The binder covers a patch of a bacterial DUF2442 domain-containing protein made up of loops, short strands and the edge of a helix. Aromatic side chains near the start of the target chain and in one loop lie beside a cluster of acidic residues. The 94-residue minibinder rests its first two helices across this surface.

Target sequence: MFYKVRDVKPCSNYELLVSFMNGETKLYAVAPLFRKWKPFEMLQSTKGLFEQVKVDAGGYGISWNDEIDLSCNELYHNGVPAR

Starting binder: SELKRYVRFPRNAAELFLSYVESGEYDPKVLYEAHKEFVAVFEKNFPEKSPFYPFFAGIAADMEKVFLKAVAGELSREEVGLFLKDLFLKLKAM

Folding the sequences together gives this model.
């Protein structure tokens, strides 16, 4: 199944509030990725970049720029329920 | 850049589709429908006038051929996964 994203809201401490088209909402922590995936370090080091996240057309992922993105299924499977 | 965007779309699709194929919930009809939606999104956002359009169009045609064979039962889950993994690695290197 593809758990398509409806909306994404950047929150404090490099967390994302992710709403899915299936009606679920999850909180996803981006900070652990800074040590795992080198391009993600830019989210911490570049002022304002983290807040620029947008849902990709079709809802199959989210992106900050051409280098930094996460798939809808990554967000769904590794997020925690927000409610 | 424009080239990065034309490479990024099919690269991200290959990675997402590969993860789905490996998930144990794999259904080739679901994969084919997702592929069709990805192509429609690309065509809406990346018009034919770009010199990079044929690059995407070729990849989309290759995916369609493989996914239709999977729907028909002519390719195993493993064969679809190998196609997607090879495609992802090639696009990641660009």

All structures and binding outcomes here are computational predictions, and none has been measured. Each round mutates the parent sequence, meaning the best design so far, and is compared with it. Mutations always refer to the binder.

## Round 1: E25N, L31Q, F38L

Loop residue E25 grazes target M1 and Y3. On helix 2, L31 brushes target F2 and F38 packs against target Y60. Predicted binding is reduced, and the variant has no reliable pose. Poorer packing around the two target rings is a possible cause, but the three effects cannot be separated.

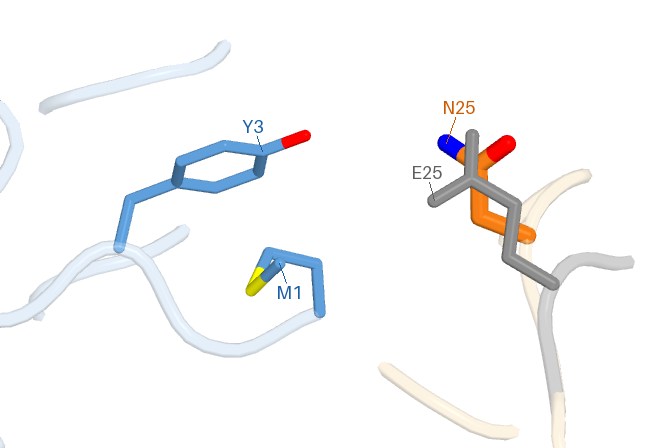
E25N near target M1 and Y3, with the old side chain gray, the new one orange and target residues blue. Each close-up shows one of several predicted models, with close polar atoms joined by dashes; the text counts only contacts that most of the models share.

## Round 2: Y20F, V30A, E37Y

Y20 on helix 1 lies against target M1 and F2, and V30 also touches F2. E37 on helix 2 forms a salt bridge with target K4 and both hydrogen-bonds to and packs on target Y60. The combination is computed to be strongly unfavorable, leaving the binder's placement uncertain. Losing E37's charge or V30's bulk could be responsible.

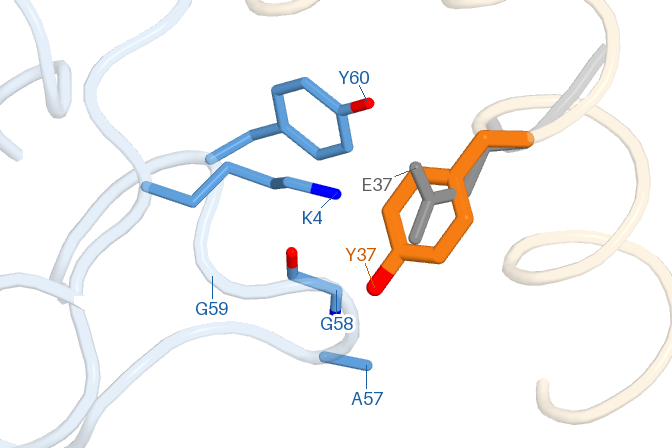
E37Y overlaid on the parent pose, near target K4 and Y60.

## Round 3: R8T, E37S, F38M

R8 on helix 1 forms salt bridges with target D56 and D69, hydrogen-bonds to S63 and leans on D66. E37 pairs with target K4, and F38 meets target Y60. Predicted binding is sharply reduced, with no dependable pose. Threonine and serine are short and neutral, so the likely cost is losing salt bridges from both helices.

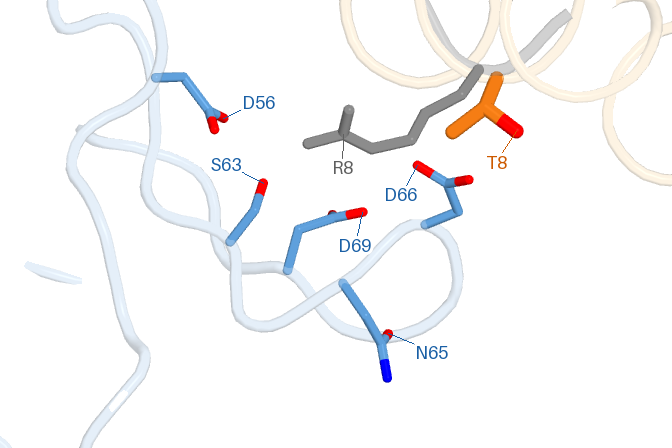
R8T overlaid on the parent pose, among target D56, S63, D66 and D69.

## Round 4: R8E, Y20W, E37Q

These mutations replace R8 at the target's acidic cluster, Y20 over target M1 and F2, and E37 beside target K4. Together they are computed to be highly unfavorable, and no clear complex emerges. Glutamate at position 8 would face like charges, while glutamine at 37 cannot form a salt bridge. The larger tryptophan may also fit poorly.

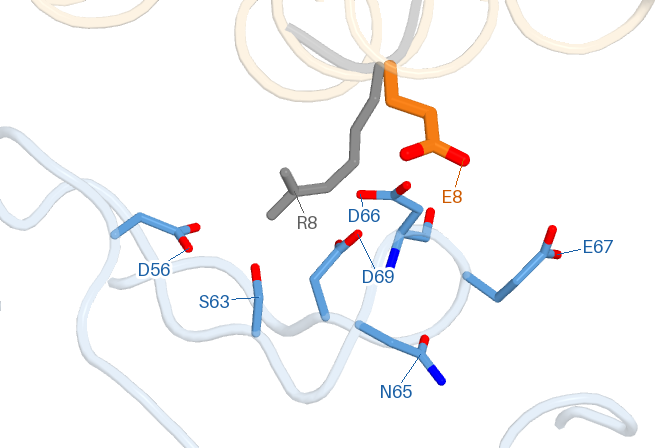
R8E overlaid on the parent pose, facing target D56, D66 and D69.

## Round 5: Y20A

This single mutation removes the ring that rests on target M1 and F2. Predicted binding is greatly reduced, and the binder is no longer placed reliably. Alanine's methyl group probably cannot cover the hydrophobic start of the target chain as a ring does.

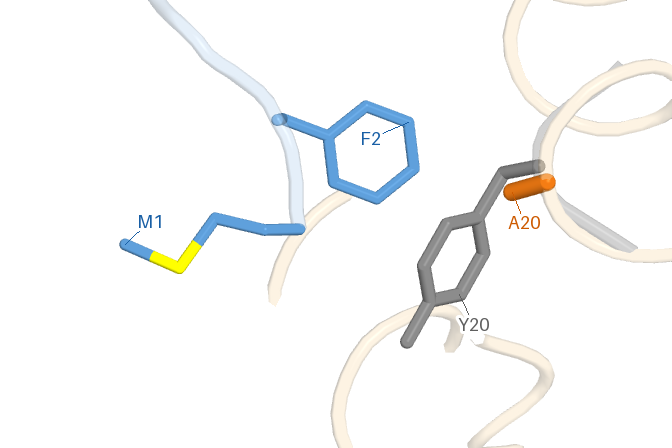
Y20A overlaid on the parent pose, beside target M1 and F2.

## Round 6: L16E

L16 on helix 1 nestles among target F2, Y60, C72 and N73. Glutamate here is computed to be very unfavorable and yields no trustworthy pose. It would put a charge in a largely nonpolar pocket, where shedding water is likely to be costly.

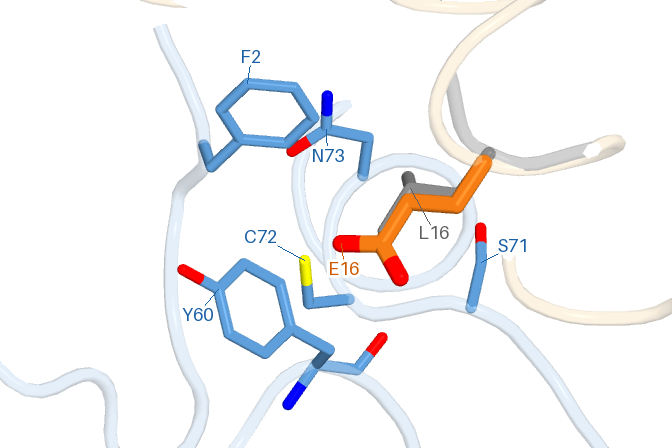
L16E overlaid on the parent pose, among target F2, Y60, C72 and N73.

## Round 7: R8Y, E37H, N45W

R8 and E37 hold salt bridges to the target's aspartates and K4, respectively, while N45 on helix 2 only skims target A57. Again predicted binding is heavily reduced, without a settled pose. Tyrosine and histidine can hydrogen-bond, but probably cannot stand in for the lost charges. The tryptophan's share is unknown.

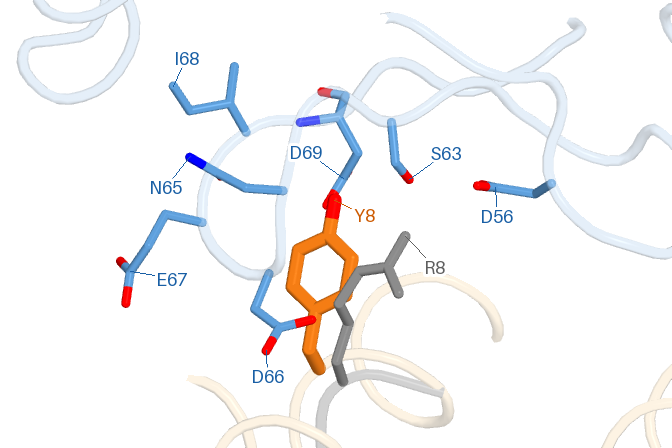
R8Y overlaid on the parent pose, near target D56, S63, D66 and D69.

## Round 8: A40E

A40 sits on helix 2 and makes no lasting contact with the target. Predicted binding is essentially unchanged. The glutamate finds no partner either, which suggests it points into solvent. The parent sequence is still the starting design.

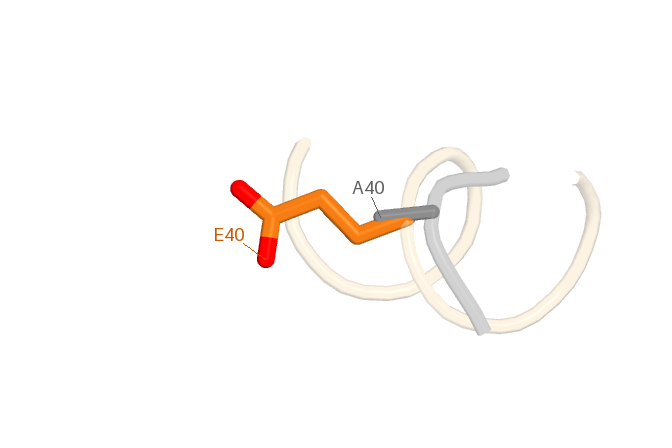
A40E, with no target residue close enough to be drawn.

## Round 9: F38M

F38 packs against target Y60, and this time it is mutated alone. Predicted binding is greatly improved, and F38M enters the parent sequence.

M38 packs on the same tyrosine, so the contacts alone do not explain the gain. Methionine is hydrophobic but flexible, and may settle against Y60 better than a rigid ring. The result also suggests that the loss in round 3 came from R8T, E37S or both.

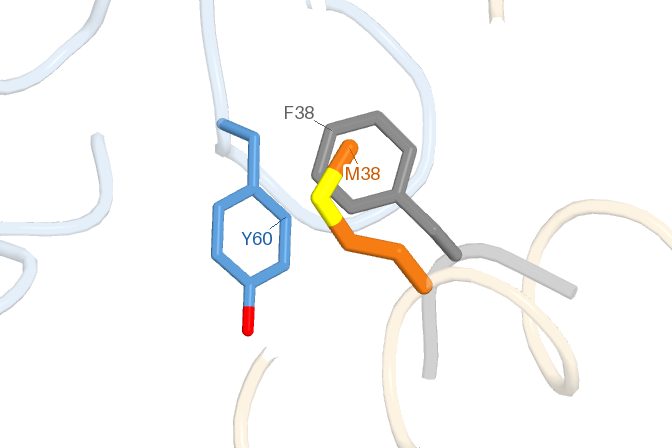
F38M beside target Y60.

## Round 10: G24D, V30I, L82Q

V30 on helix 2 touches target F2, whereas loop residue G24 and L82 on helix 4 have no steady partners on the target. Predicted binding stays about the same. I30 keeps the F2 contact, as suits a similar branched hydrophobe, and the other two remain out of contact. None is carried forward.

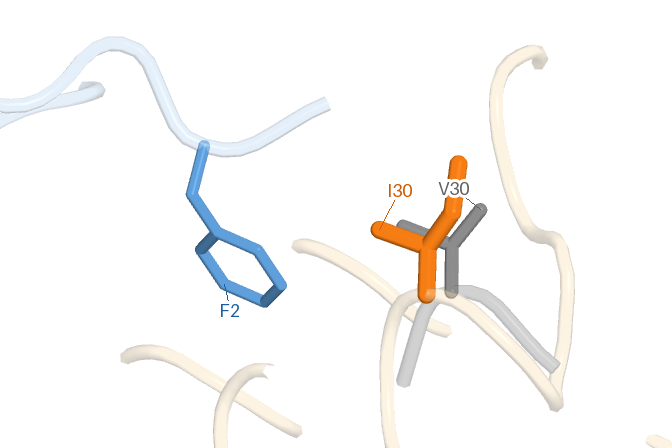
V30I next to target F2.

## Round 11: E37V

E37, which pairs with target K4 and hydrogen-bonds to target Y60, now changes by itself. The mutation is computed to be strongly unfavorable, and no reliable pose remains. Valine offers neither charge nor a side-chain hydrogen bond, and it forms helices less readily. This supports the idea that losing E37 contributed to the earlier drops.

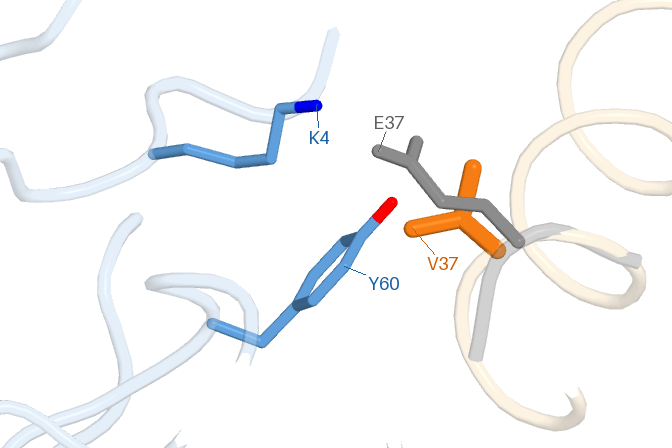
E37V overlaid on the parent pose, near target K4 and Y60.

## Round 12: R5A, N12D, V41S

On helix 1, R5 lightly touches target D66 and N12 hydrogen-bonds to target D69. V41 on helix 2 packs against target A57. Predicted binding is much reduced, with the binding mode unresolved. Removing a positive charge and adding a negative one plausibly suits the acidic cluster poorly, and serine gives up a nonpolar contact. Any of the three could matter.

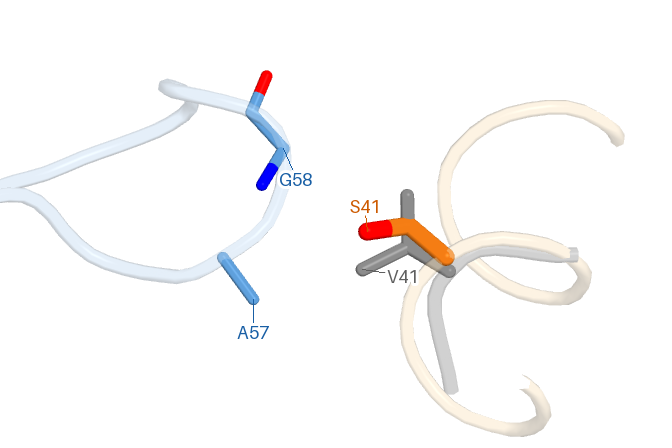
V41S overlaid on the parent pose, by target A57 and G58.

## Round 13: P47D

P47 lies in a loop after helix 2, with no persistent target contact. The swap is computed to be roughly neutral. Aspartate also stays clear of the target, so this loop position seems to tolerate a charge. The parent sequence is kept.

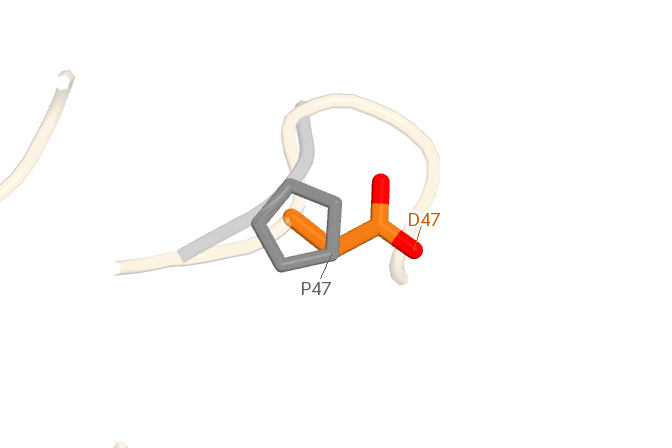
P47D, with no target residue near enough to show.

## Round 14: L31F, E37N, V41A

All three sit on helix 2: L31 at the edge of target F2, E37 against target K4 and Y60, and V41 on target A57. The set is computed to be very unfavorable and gives no convincing complex. Given round 11, losing the glutamate may be enough, though a bulkier residue 31 or smaller residue 41 could add to it.

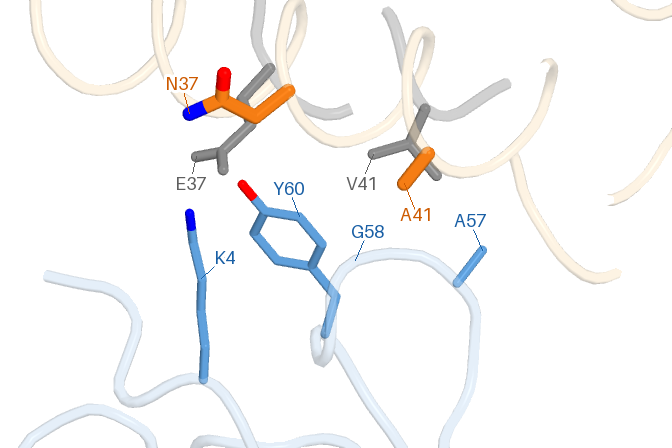
E37N and V41A near target K4, A57, G58 and Y60.

## Round 15: K90L

K90 is on helix 4 and has no regular contact with the target. Predicted binding is nevertheless sharply reduced, and the pose becomes uncertain. The contacts offer no explanation, although an indirect effect on the binder's fold or overall charge is possible.

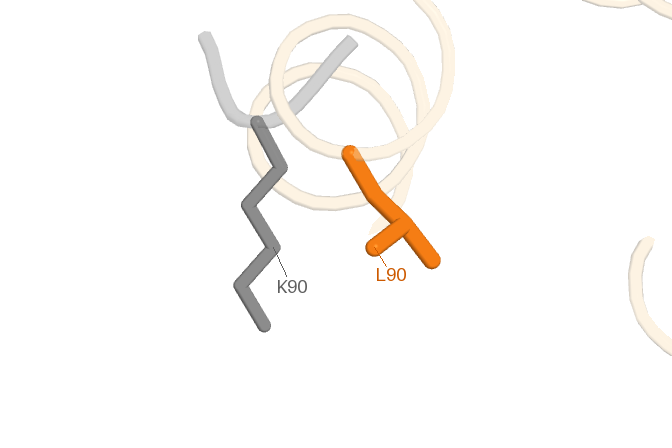
K90L, with no target residue within drawing range.

## Round 16: F17L, E25D, L31I

F17 on helix 1 packs against target F2, which L31 only brushes. In the current parent sequence, E25 hydrogen-bonds to the backbone of target M1. The trio is computed to be strongly favorable, and all three mutations are carried forward.

L17 still packs on F2, while D25 and I31 make no steady target contact. Elsewhere, binder F9 and N12 gain packing on target Y60, and N12 loses its hydrogen bond to target D69. R8 trades its salt bridge with D69 for packing, and stops packing on D66. A smaller residue 17 may let helix 1 reseat against Y60, but no mutation can be credited individually.

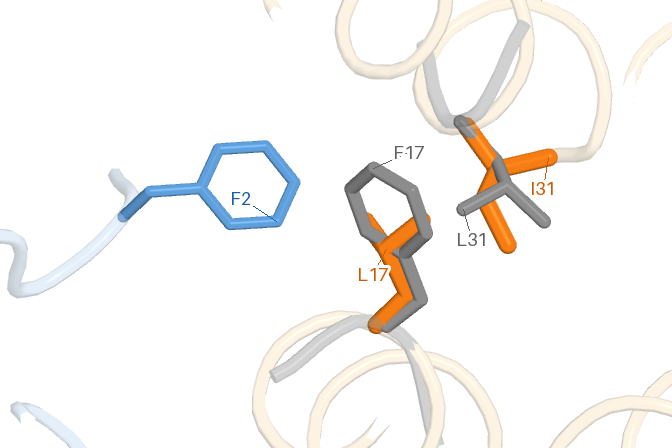
F17L and L31I near target F2, with the earlier binder overlaid on the new pose.

## Round 17: Y20F

Y20, now packing on target F2, loses just its hydroxyl group. Predicted binding is about unchanged, and the parent sequence keeps its tyrosine. F20 rests on target M1 instead. Alongside round 5, this suggests that the ring's bulk matters more than the hydroxyl.

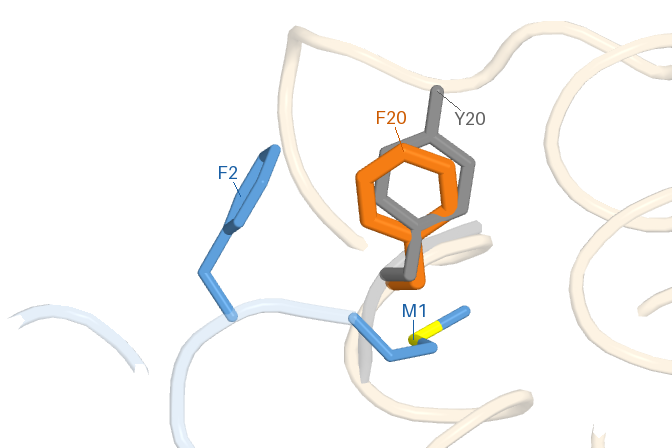
Y20F beside target M1 and F2.

## Round 18: S1V, E15W, L17D

S1 makes a backbone hydrogen bond to target E67. E15 hydrogen-bonds to target S71 and packs on N73, and L17 covers target F2. Predicted binding is greatly reduced, with no credible pose. Aspartate against a phenyl ring is a likely culprit, though tryptophan also removes the carboxylate that engaged S71. The parent sequence stands.

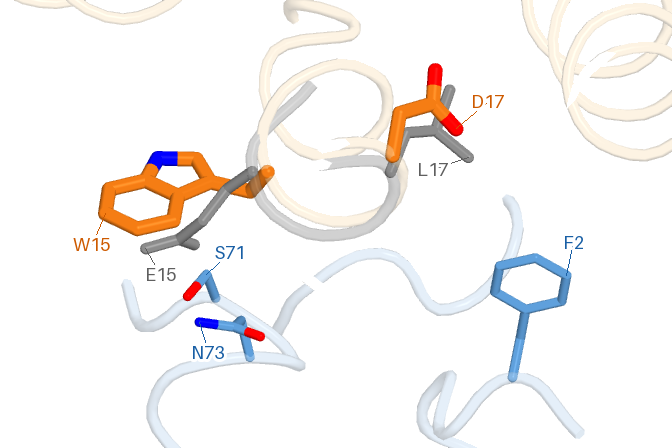
E15W and L17D overlaid on the parent pose, near target F2, S71 and N73.

## What this target wants

The best design comes from round 16 and carries F17L, E25D, L31I and F38M. Its interface is modelled with confidence, and predicted binding is much improved over the start.

Final binder: SELKRYVRFPRNAAELLLSYVESGDYDPKVIYEAHKEMVAVFEKNFPEKSPFYPFFAGIAADMEKVFLKAVAGELSREEVGLFLKDLFLKLKAM

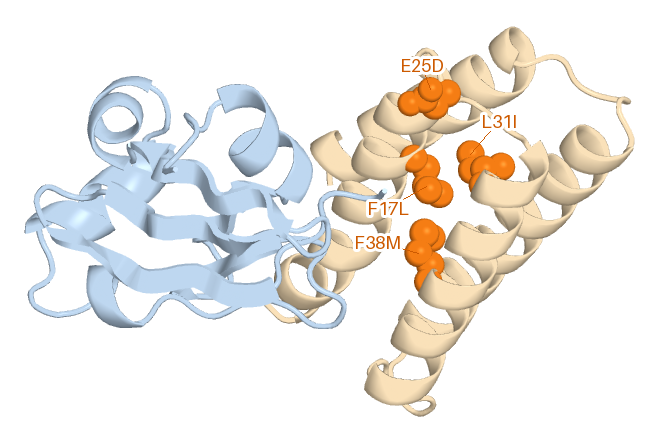
The final complex, with the target pale blue, the binder pale orange and side chains that differ from the start as orange spheres.

The predictions favor hydrophobic cover for target F2 and Y60. Binder L16 touches both, L17, Y20, V30 and A34 surround F2, and F9, A13 and M38 meet Y60. Position 20 accepts tyrosine or phenylalanine, and methionine is preferred to phenylalanine at 38. V41 adds a small nonpolar contact with target A57 and G58.

Around this core, they favor complementary charges. Binder E37 pairs with target K4, while binder K4, R5, R8 and R11 face the acidic cluster of target D56, D66, E67 and D69. Binder N12, E15 and S19 supply hydrogen bonds.

Single mutations argue against a negative charge at 16, alanine at 20, valine at 37 and, for unclear reasons, leucine at 90. Combined mutations also caution against replacing R8 or placing acids at 12 and 17, though those effects were never isolated.